The target is a bacterial YdhR family protein: MHVQIVRFQLKDMSEKEYAAISVELAPAFAEVPGLDSKIWLADASTGTFGGVYCWSDRAAMEEFAKSELFNAVMTHPNLTNITSTDFTVMDSPTRVTLGALVAG

The starting binder is a nanobody, numbered sequentially along its chain: QVQLVESGGGLVQAGGSLRLSCAASGRTDGIYSMGWFRQAPGKEREFVAVVLWSSGSTDYAHSVKGRFTISRDNAKNTVYLQMNSLKPEDTAVYYCAVLFWESDGTFKPYWGQGTQVTVSS

Here is the predicted structure of the unmutated complex.
């Protein structure tokens, strides 16, 4: 499992508009090969949005970096200050707390 | 900060070929990927092709796979798009894009001015 955290702010787009677009795009993300889950993030106090991507492996994340969907997001005129950091998962401690990751 | 100059567009008959070039200059030490988008009149800009700068790995929109080839010259910070078997629906303004990893840790797209490609039937 490989985890990617993407964050950004909105430019010339309201939070309501972003929320609507997110609902429209969610099915496309559900079809991304090797994407086990995506947690969509919002922080209204800083105007920061993003996602936590849980990839089956690092290779799946790297294939996504070439996709039309990823490139459309990264070049979207209404997104600014985009950051992406990624991590391998520490299996042993994660297994102990795994129920906390699948809340809901 | 990073400047992009496209070239190679023009008028061509259906079935013909064109080769686009895009050279990056200025700040080039943070290039993550380079690629091409296109926009036809009355349509939204759409993805065409991309190359990841470090690995050289490529991908394409479905509509151009098998006909278009993206390549790079890292030493010249230049990306090329070889367009073969051109169709009238390929008519568009083609934009070079670089996805740049800034020193503050953010990703930012930079765009060229666009080059017109017109495919006559």
């Amino acid at each position: 499992m490989h985890v990617q955290i993407v964050r950004f702010q909105l430019k010339d787009m309201s939070e309501k508009e972003y929320a609507a677009i997110s609902v429209e795009l969610a099915p496309a993300f559900a079809e991304v090969p090797g994407l086990d889950s995506k947690i969509w993030l919002a922080d209204a106090s800083t105007g920061t949005f993003g996602g936590v991507y849980c990839w089956s492996d690092r290779a799946a994340m790297e294939e996504f970096a070439k996709s039309e969907l990823f490139n459309a997001v990264m070049t979207h005129p209404n997104l600014t200050n985009i950051t992406s950091t990624d991590f391998t998962v520490m299996d042993s401690p994660t297994r102990v707390t795994l129920g906390a990751l699948v809340a809901g | 900060q990073v400047q992009l100059v496209e070239s190679g567009g023009g008028l061509v008959q259906a079935g013909g070929s064109l080769r686009l070039s895009c050279a990056a200059s200025g700040r080039t030490d943070g290039i993550y990927s380079m690629g091409w988008f296109r926009q036809a009149p009355g349509k939204e800009r759409e993805f065409v092709a991309v190359v990841l700068w470090s690995s050289g790995s490529t991908d394409y929109a479905h509509s151009v796979k098998g006909r278009f080839t993206i390549s790079r010259d890292n030493a010249k910070n230049t990306v090329y798009l070889q367009m073969n078997s051109l169709k009238p629906e390929d008519t568009a303004v083609y934009y070079c894009a670089v996805l740049f990893w800034e020193s503050d840790g953010t990703f930012k797209p930079y765009w060229g001015q666009g080059t017109q490609v017109t495919v006559s039937s």

Every structure here is a computed model of target and binder, and every binding outcome is a prediction rather than a measurement.

The first variant carries isoleucine in place of Val50 and leucine in place of Pro109. The predicted verdict is a severely impaired binder, so the starting design remains the current lead. Val50, in CDR2, rests against target Lys66, and Pro109, in CDR3, against target Thr75. Both replacements add bulk at existing contacts, which may be why no reliable complex emerges.

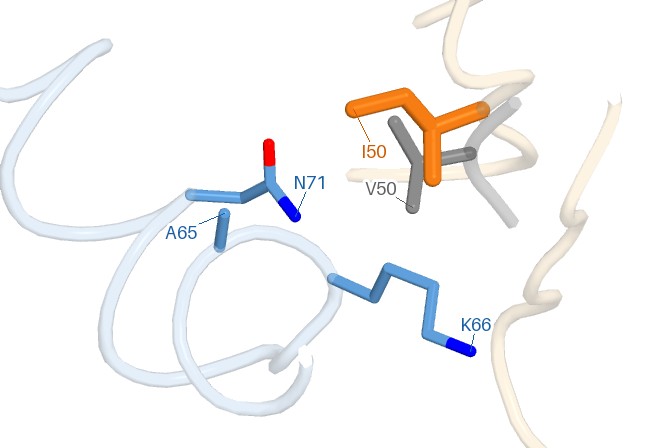
Isoleucine in place of Val50 near target Ala65, Lys66 and Asn71, with the old side chain gray, the new one orange and the target's residues blue. Only one of the repeated predictions is pictured each time, with dashes for its possible hydrogen bonds; the text goes by what most predictions agree on, which may be fewer bonds.

Grafting valine in place of Tyr32 and leucine in place of Phe107 onto the lead greatly loosens its predicted grip. Tyr32, in CDR1, only grazes target Ala65 and Phe70. Phe107, in CDR3, lies against target Met74 and Ser84 and forms a backbone hydrogen bond with target Ile82. With both rings gone the binder's placement is uncertain, and neither loss can be singled out.

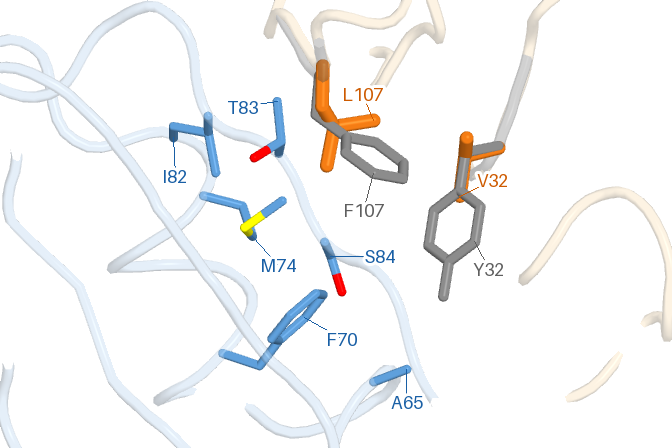
Val32 and Leu107, overlaid on the earlier pose, with target Phe70, Met74 and Ile82.

The model suggests that glutamine in place of Val50, with leucine in place of Gly105, leaves affinity far lower. It finds no dependable arrangement. Glutamine puts a longer, polar side chain beside target Lys66, while leucine may crowd a spot where glycine just skims target Ile82 and Thr83.

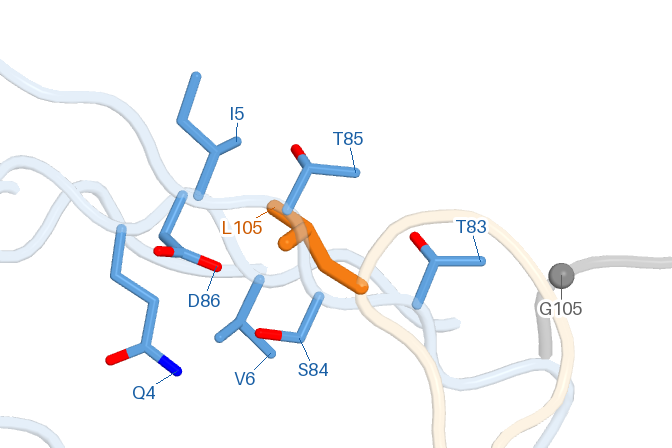
Leu105, overlaid on the earlier pose, with target Thr83, Ser84 and Thr85.

Isoleucine in place of Val50 and threonine in place of Leu52 are predicted to hinder recognition severely. Leu52 covers Ala65 and Lys66 on a target helix, and the shorter, more polar threonine plausibly covers them less well. No convincing complex forms, though Ile50, shared with the first variant, is also suspect.

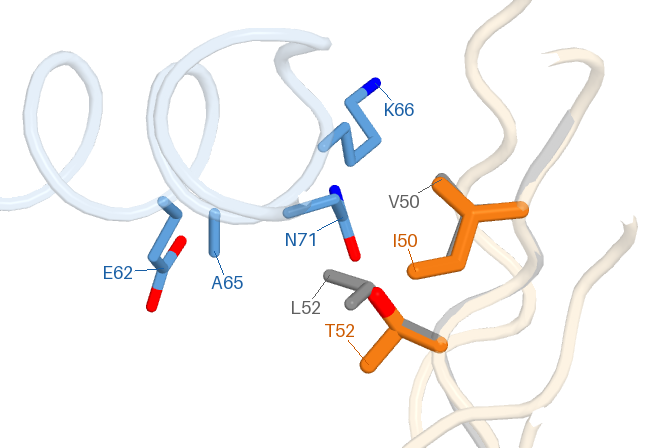
Ile50 and Thr52, overlaid on the earlier pose, with target Ala65 and Lys66.

With isoleucine in place of Ser57 and serine in place of Asp59, the modeled interface is likely far worse than the lead's. Both original residues touch target Lys66, and Ser57 hydrogen-bonds to it. The variant gives up the hydroxyl at 57 and a negative charge near the lysine, and its binding position is unresolved.

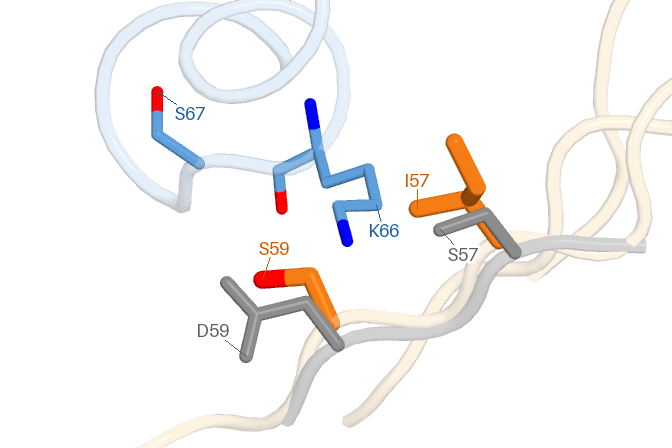
Ile57 and Ser59, overlaid on the earlier pose, with target Lys66 and Ser67.

Asparagine in place of both Thr106 and Phe107 is computed to be strongly unfavorable. Thr106 normally meets target Asn81 and Thr83. No trustworthy complex remains to inspect, but a small amide seems a poor substitute for a ring against the hydrophobic side chain of target Met74.

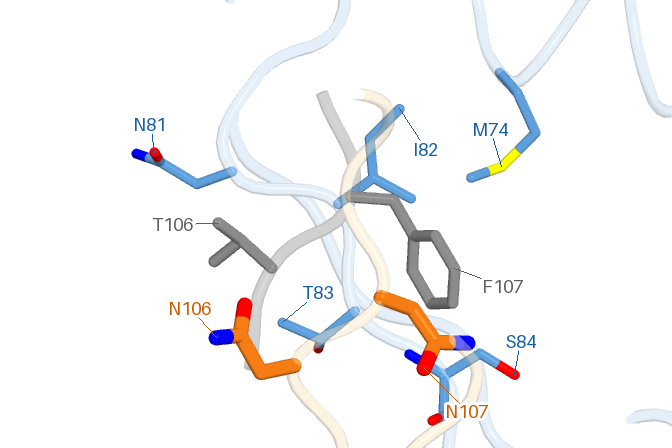
Asn106 and Asn107 with target Met74, Asn81 and Thr83.

For proline in place of Ser33 and asparagine in place of Leu52, the predicted verdict is a badly impaired binder. Ser33 hardly reaches target Asn71, but proline could distort CDR1, while asparagine removes hydrophobic cover from target Ala65 and Lys66. Either might explain why the model cannot place the binder reliably.

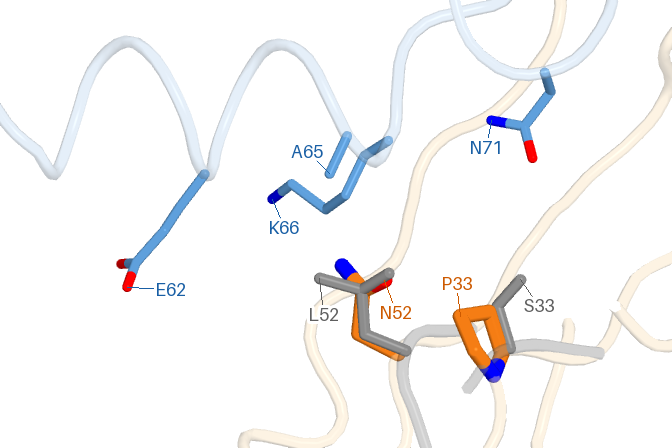
Pro33 and Asn52, overlaid on the earlier pose, with target Ala65, Lys66 and Asn71.

Introducing threonine in place of Val50 and glycine in place of Asp59 greatly tightens the predicted grip. Threonine, about the size of valine, keeps the contact with target Lys66. Glycine nearly loses it, but neighboring Thr58 gains a backbone hydrogen bond to that lysine. Removing the aspartate side chain may let CDR2 settle more closely, although the two substitutions are not separated. Both are carried forward in the new lead.

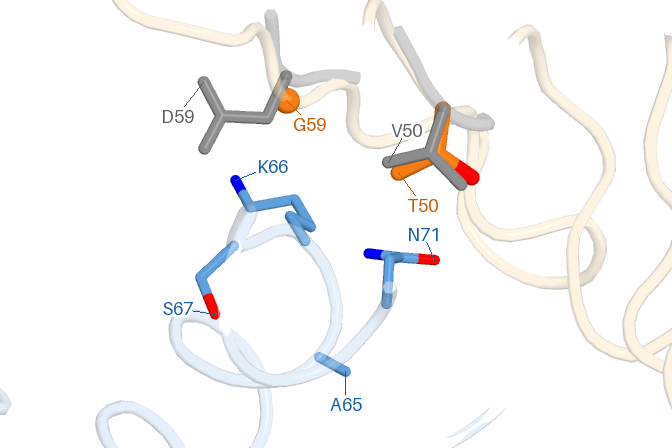
Thr50 and Gly59 in place of Val50 and Asp59, with target Lys66 and Asn71.

The model suggests that isoleucine in place of Leu99, with glutamate in place of Thr106, leaves affinity lower than the current lead's. Leu99, in CDR3, sits against target Phe70 and Met74, whereas isoleucine only brushes target Asn71, Met74 and Thr75. Binder Pro109 also loses target Thr75. Glu106 keeps target Asn81 and adds Thr83, binder Gly105 gains a backbone hydrogen bond with target Ser84, and binder Phe107 reaches target Phe70 and Ser84. These gains apparently do not repay the looser fit along the helix.

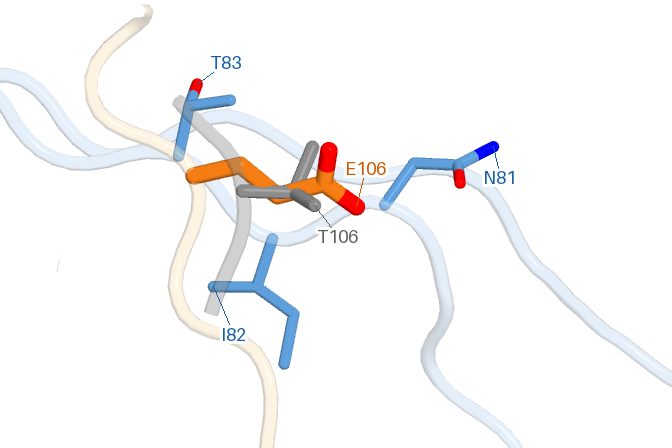
Glu106 in place of Thr106, with target Asn81, Ile82 and Thr83.

Glutamine in place of Thr50 and methionine in place of Leu52 are expected to hinder recognition greatly. Longer, flexible side chains replace compact ones around target Lys66, and no well-defined complex results. Methionine is still hydrophobic, so shape may matter here, unless glutamine alone is responsible.

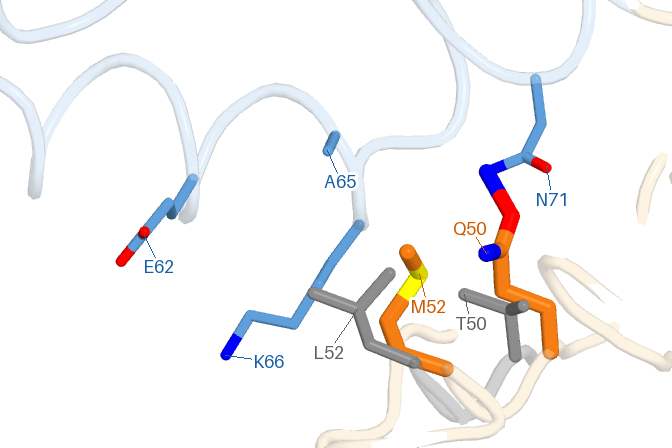
Gln50 and Met52 with target Glu62, Ala65 and Lys66.

With asparagine in place of Leu52 and arginine in place of Thr58, the predicted interface is far worse than the lead's. Asn52 makes no lasting contact where leucine covered target Ala65 and Lys66. Arg58 loses the backbone hydrogen bond to that lysine, perhaps through repulsion between like charges, and binder Ser57 no longer nestles against it. A new contact between binder Thr106 and target Thr83 appears to be little compensation.

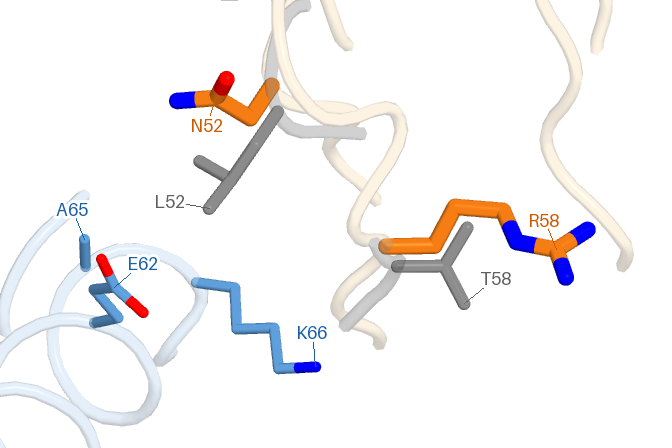
Asn52 and Arg58 with target Glu62, Ala65 and Lys66.

Tyrosine in place of both Gly59 and Phe107 is computed to be highly unfavorable, leaving the binder without a credible placement. One substitution inserts a large ring beside target Lys66, and the other adds a hydroxyl to the ring against target Met74. Crowding at either site is plausible.

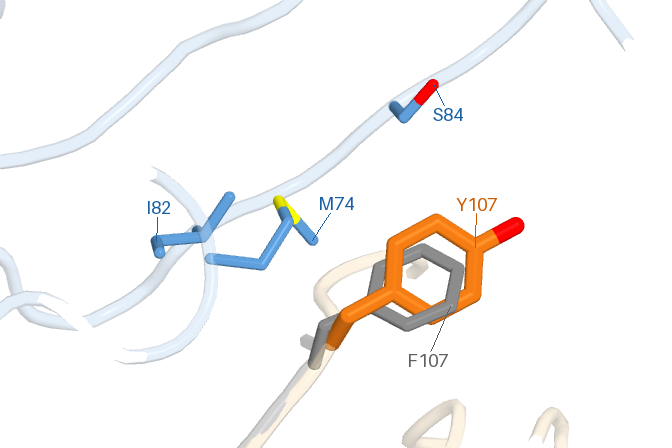
Tyr107, overlaid on the earlier pose, with target Met74, Ile82 and Ser84.

For alanine in place of Leu99 and serine in place of Pro109, the predicted verdict is an impaired binder. Neither small residue holds its predecessor's contacts, with target Phe70 and Met74 or with Thr75. Binder Tyr32 and Leu52 also disengage from target Phe70, Ala65 and Lys66. Binder Trp101 now meets target Met74 and Ser84, and binder Gly105 bonds to the Ser84 backbone, suggesting a shift toward the target strand at the expense of the helices.

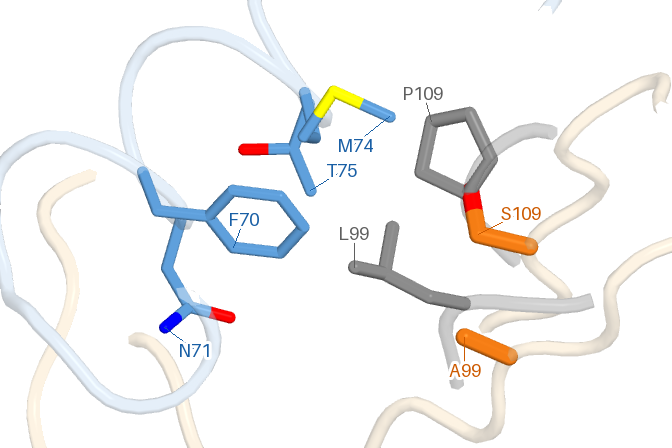
Ala99 and Ser109 with target Phe70, Met74 and Thr75.

Grafting isoleucine in place of Thr106 and serine in place of Pro109 onto the lead loosens its predicted grip. Isoleucine keeps the contact with target Asn81, while serine scarcely reaches target Thr75. The loss of proline's compact, nonpolar ring is the likelier cause.

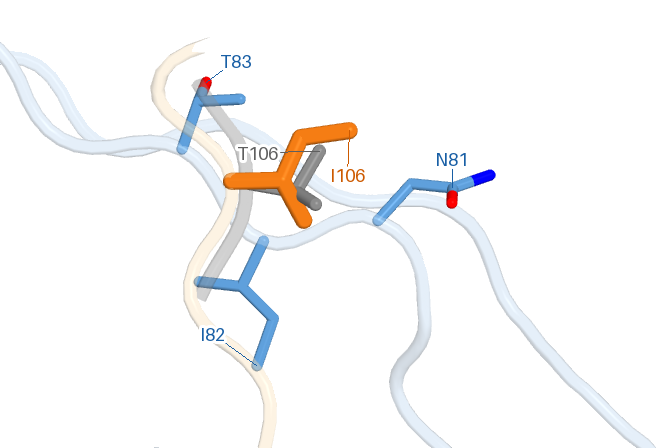
Ile106 in place of Thr106, with target Asn81, Ile82 and Thr83.

The model suggests that isoleucine in place of Thr58, with alanine in place of Gly59, leaves affinity much lower. No reliable complex is found. The bond from Thr58 to target Lys66 uses the backbone and could in principle survive, but even a methyl group at 59 may disturb the geometry it needs.

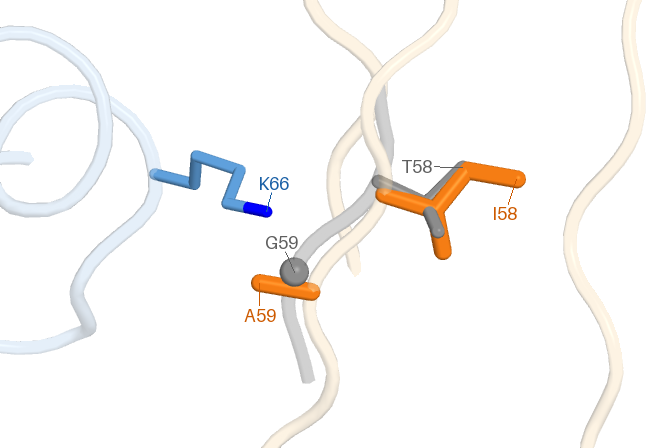
Ile58 and Ala59 with target Lys66.

Asparagine in place of Tyr32 and valine in place of Thr50 are predicted to hinder recognition markedly. In the current lead Tyr32 leans on target Phe70, a contact asparagine cannot sustain. The restored Val50 touches target Lys66 and Asn71, so the missing ring is the more visible defect, although losing threonine's hydroxyl may also count.

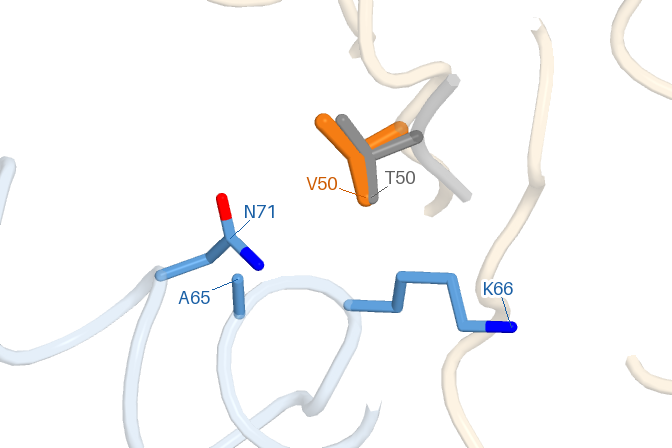
Val50 in place of Thr50, with target Ala65, Lys66 and Asn71.

With lysine in place of Tyr32 and arginine in place of Ser57, the modeled interface is likely far worse than the lead's, and its geometry is uncertain. Lysine removes the ring beside target Phe70. Arginine replaces a small hydrogen-bonding partner of target Lys66 with a bulky group of the same charge as that lysine.

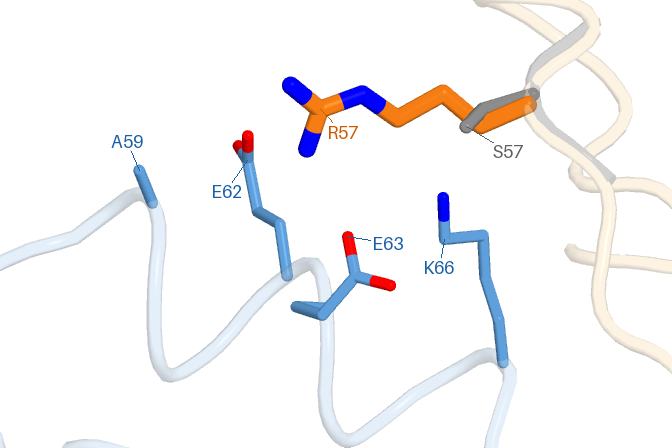
Arg57, overlaid on the earlier pose, with target Glu62, Glu63 and Lys66.

Glutamate in place of Thr106, together with leucine in place of Phe107, is computed to be favorable, and this variant becomes the lead. Leucine preserves both the contact with target Met74 and the backbone hydrogen bond with target Ile82. Glutamate only skims target Asn81, Ile82 and Thr83. Elsewhere, binder Leu52 gains target Glu62 while binder Tyr32 loses target Phe70, and these changes do not clearly explain the improvement. Each substitution appeared earlier in a losing pair, so its value may depend on its partner.

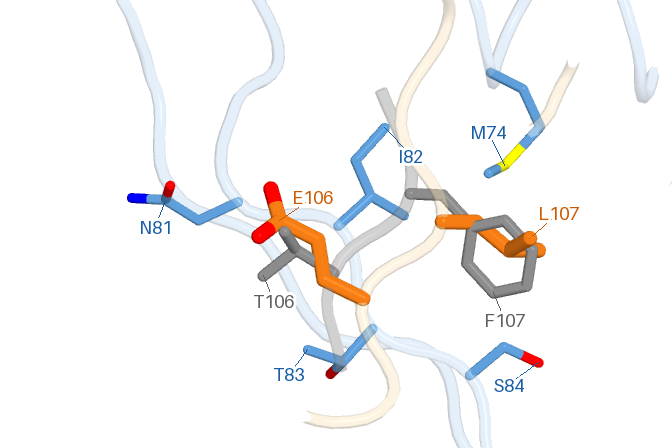
Glu106 and Leu107 with target Met74, Asn81, Ile82 and Thr83.

This is the best design overall. It carries Thr50, Gly59, Glu106 and Leu107, has a confidently modeled interface, and is predicted to bind far better than the starting nanobody: QVQLVESGGGLVQAGGSLRLSCAASGRTDGIYSMGWFRQAPGKEREFVATVLWSSGSTGYAHSVKGRFTISRDNAKNTVYLQMNSLKPEDTAVYYCAVLFWESDGELKPYWGQGTQVTVSS

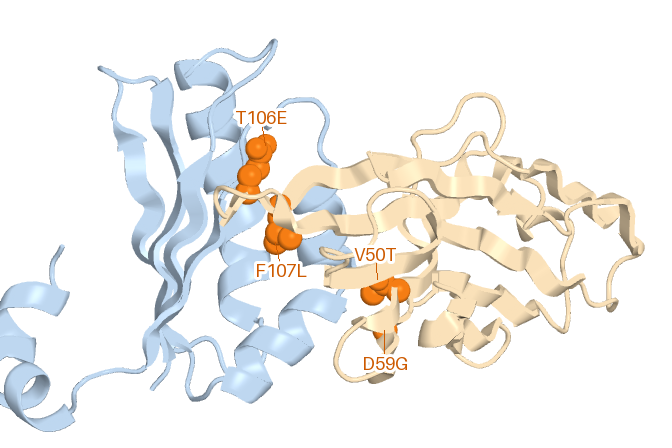
The whole final complex, target pale blue and binder pale orange, with side chains that differ from the start as orange spheres.

The predictions favor a binder that closely surrounds target Lys66. In CDR2 this means compact threonine at 50, hydrophobic leucine at 52, serine at 57 for a hydrogen bond, and threonine at 58 bonding through its backbone, with glycine beside it at 59. Around target Met74 and Thr75, they favor nonpolar CDR3 side chains: leucine at 99, proline at 109, and leucine at 107, paired with Glu106 and keeping the backbone bond to target Ile82. Tyrosine at 32 of the binder, which ends up against target Ala65, is worth retaining. Framework Phe37, Phe47 and Trp111, never varied, supply aromatic surface across target Glu68, Asn71 and Thr75.

The predictions disfavor extra bulk at binder positions 50 and 59, positive charge near target Lys66, polar replacements at 52 or 107, and shrinking the side chains at 32, 99 or 109. Because every variant changes two residues, these preferences are inferences from pairs of substitutions.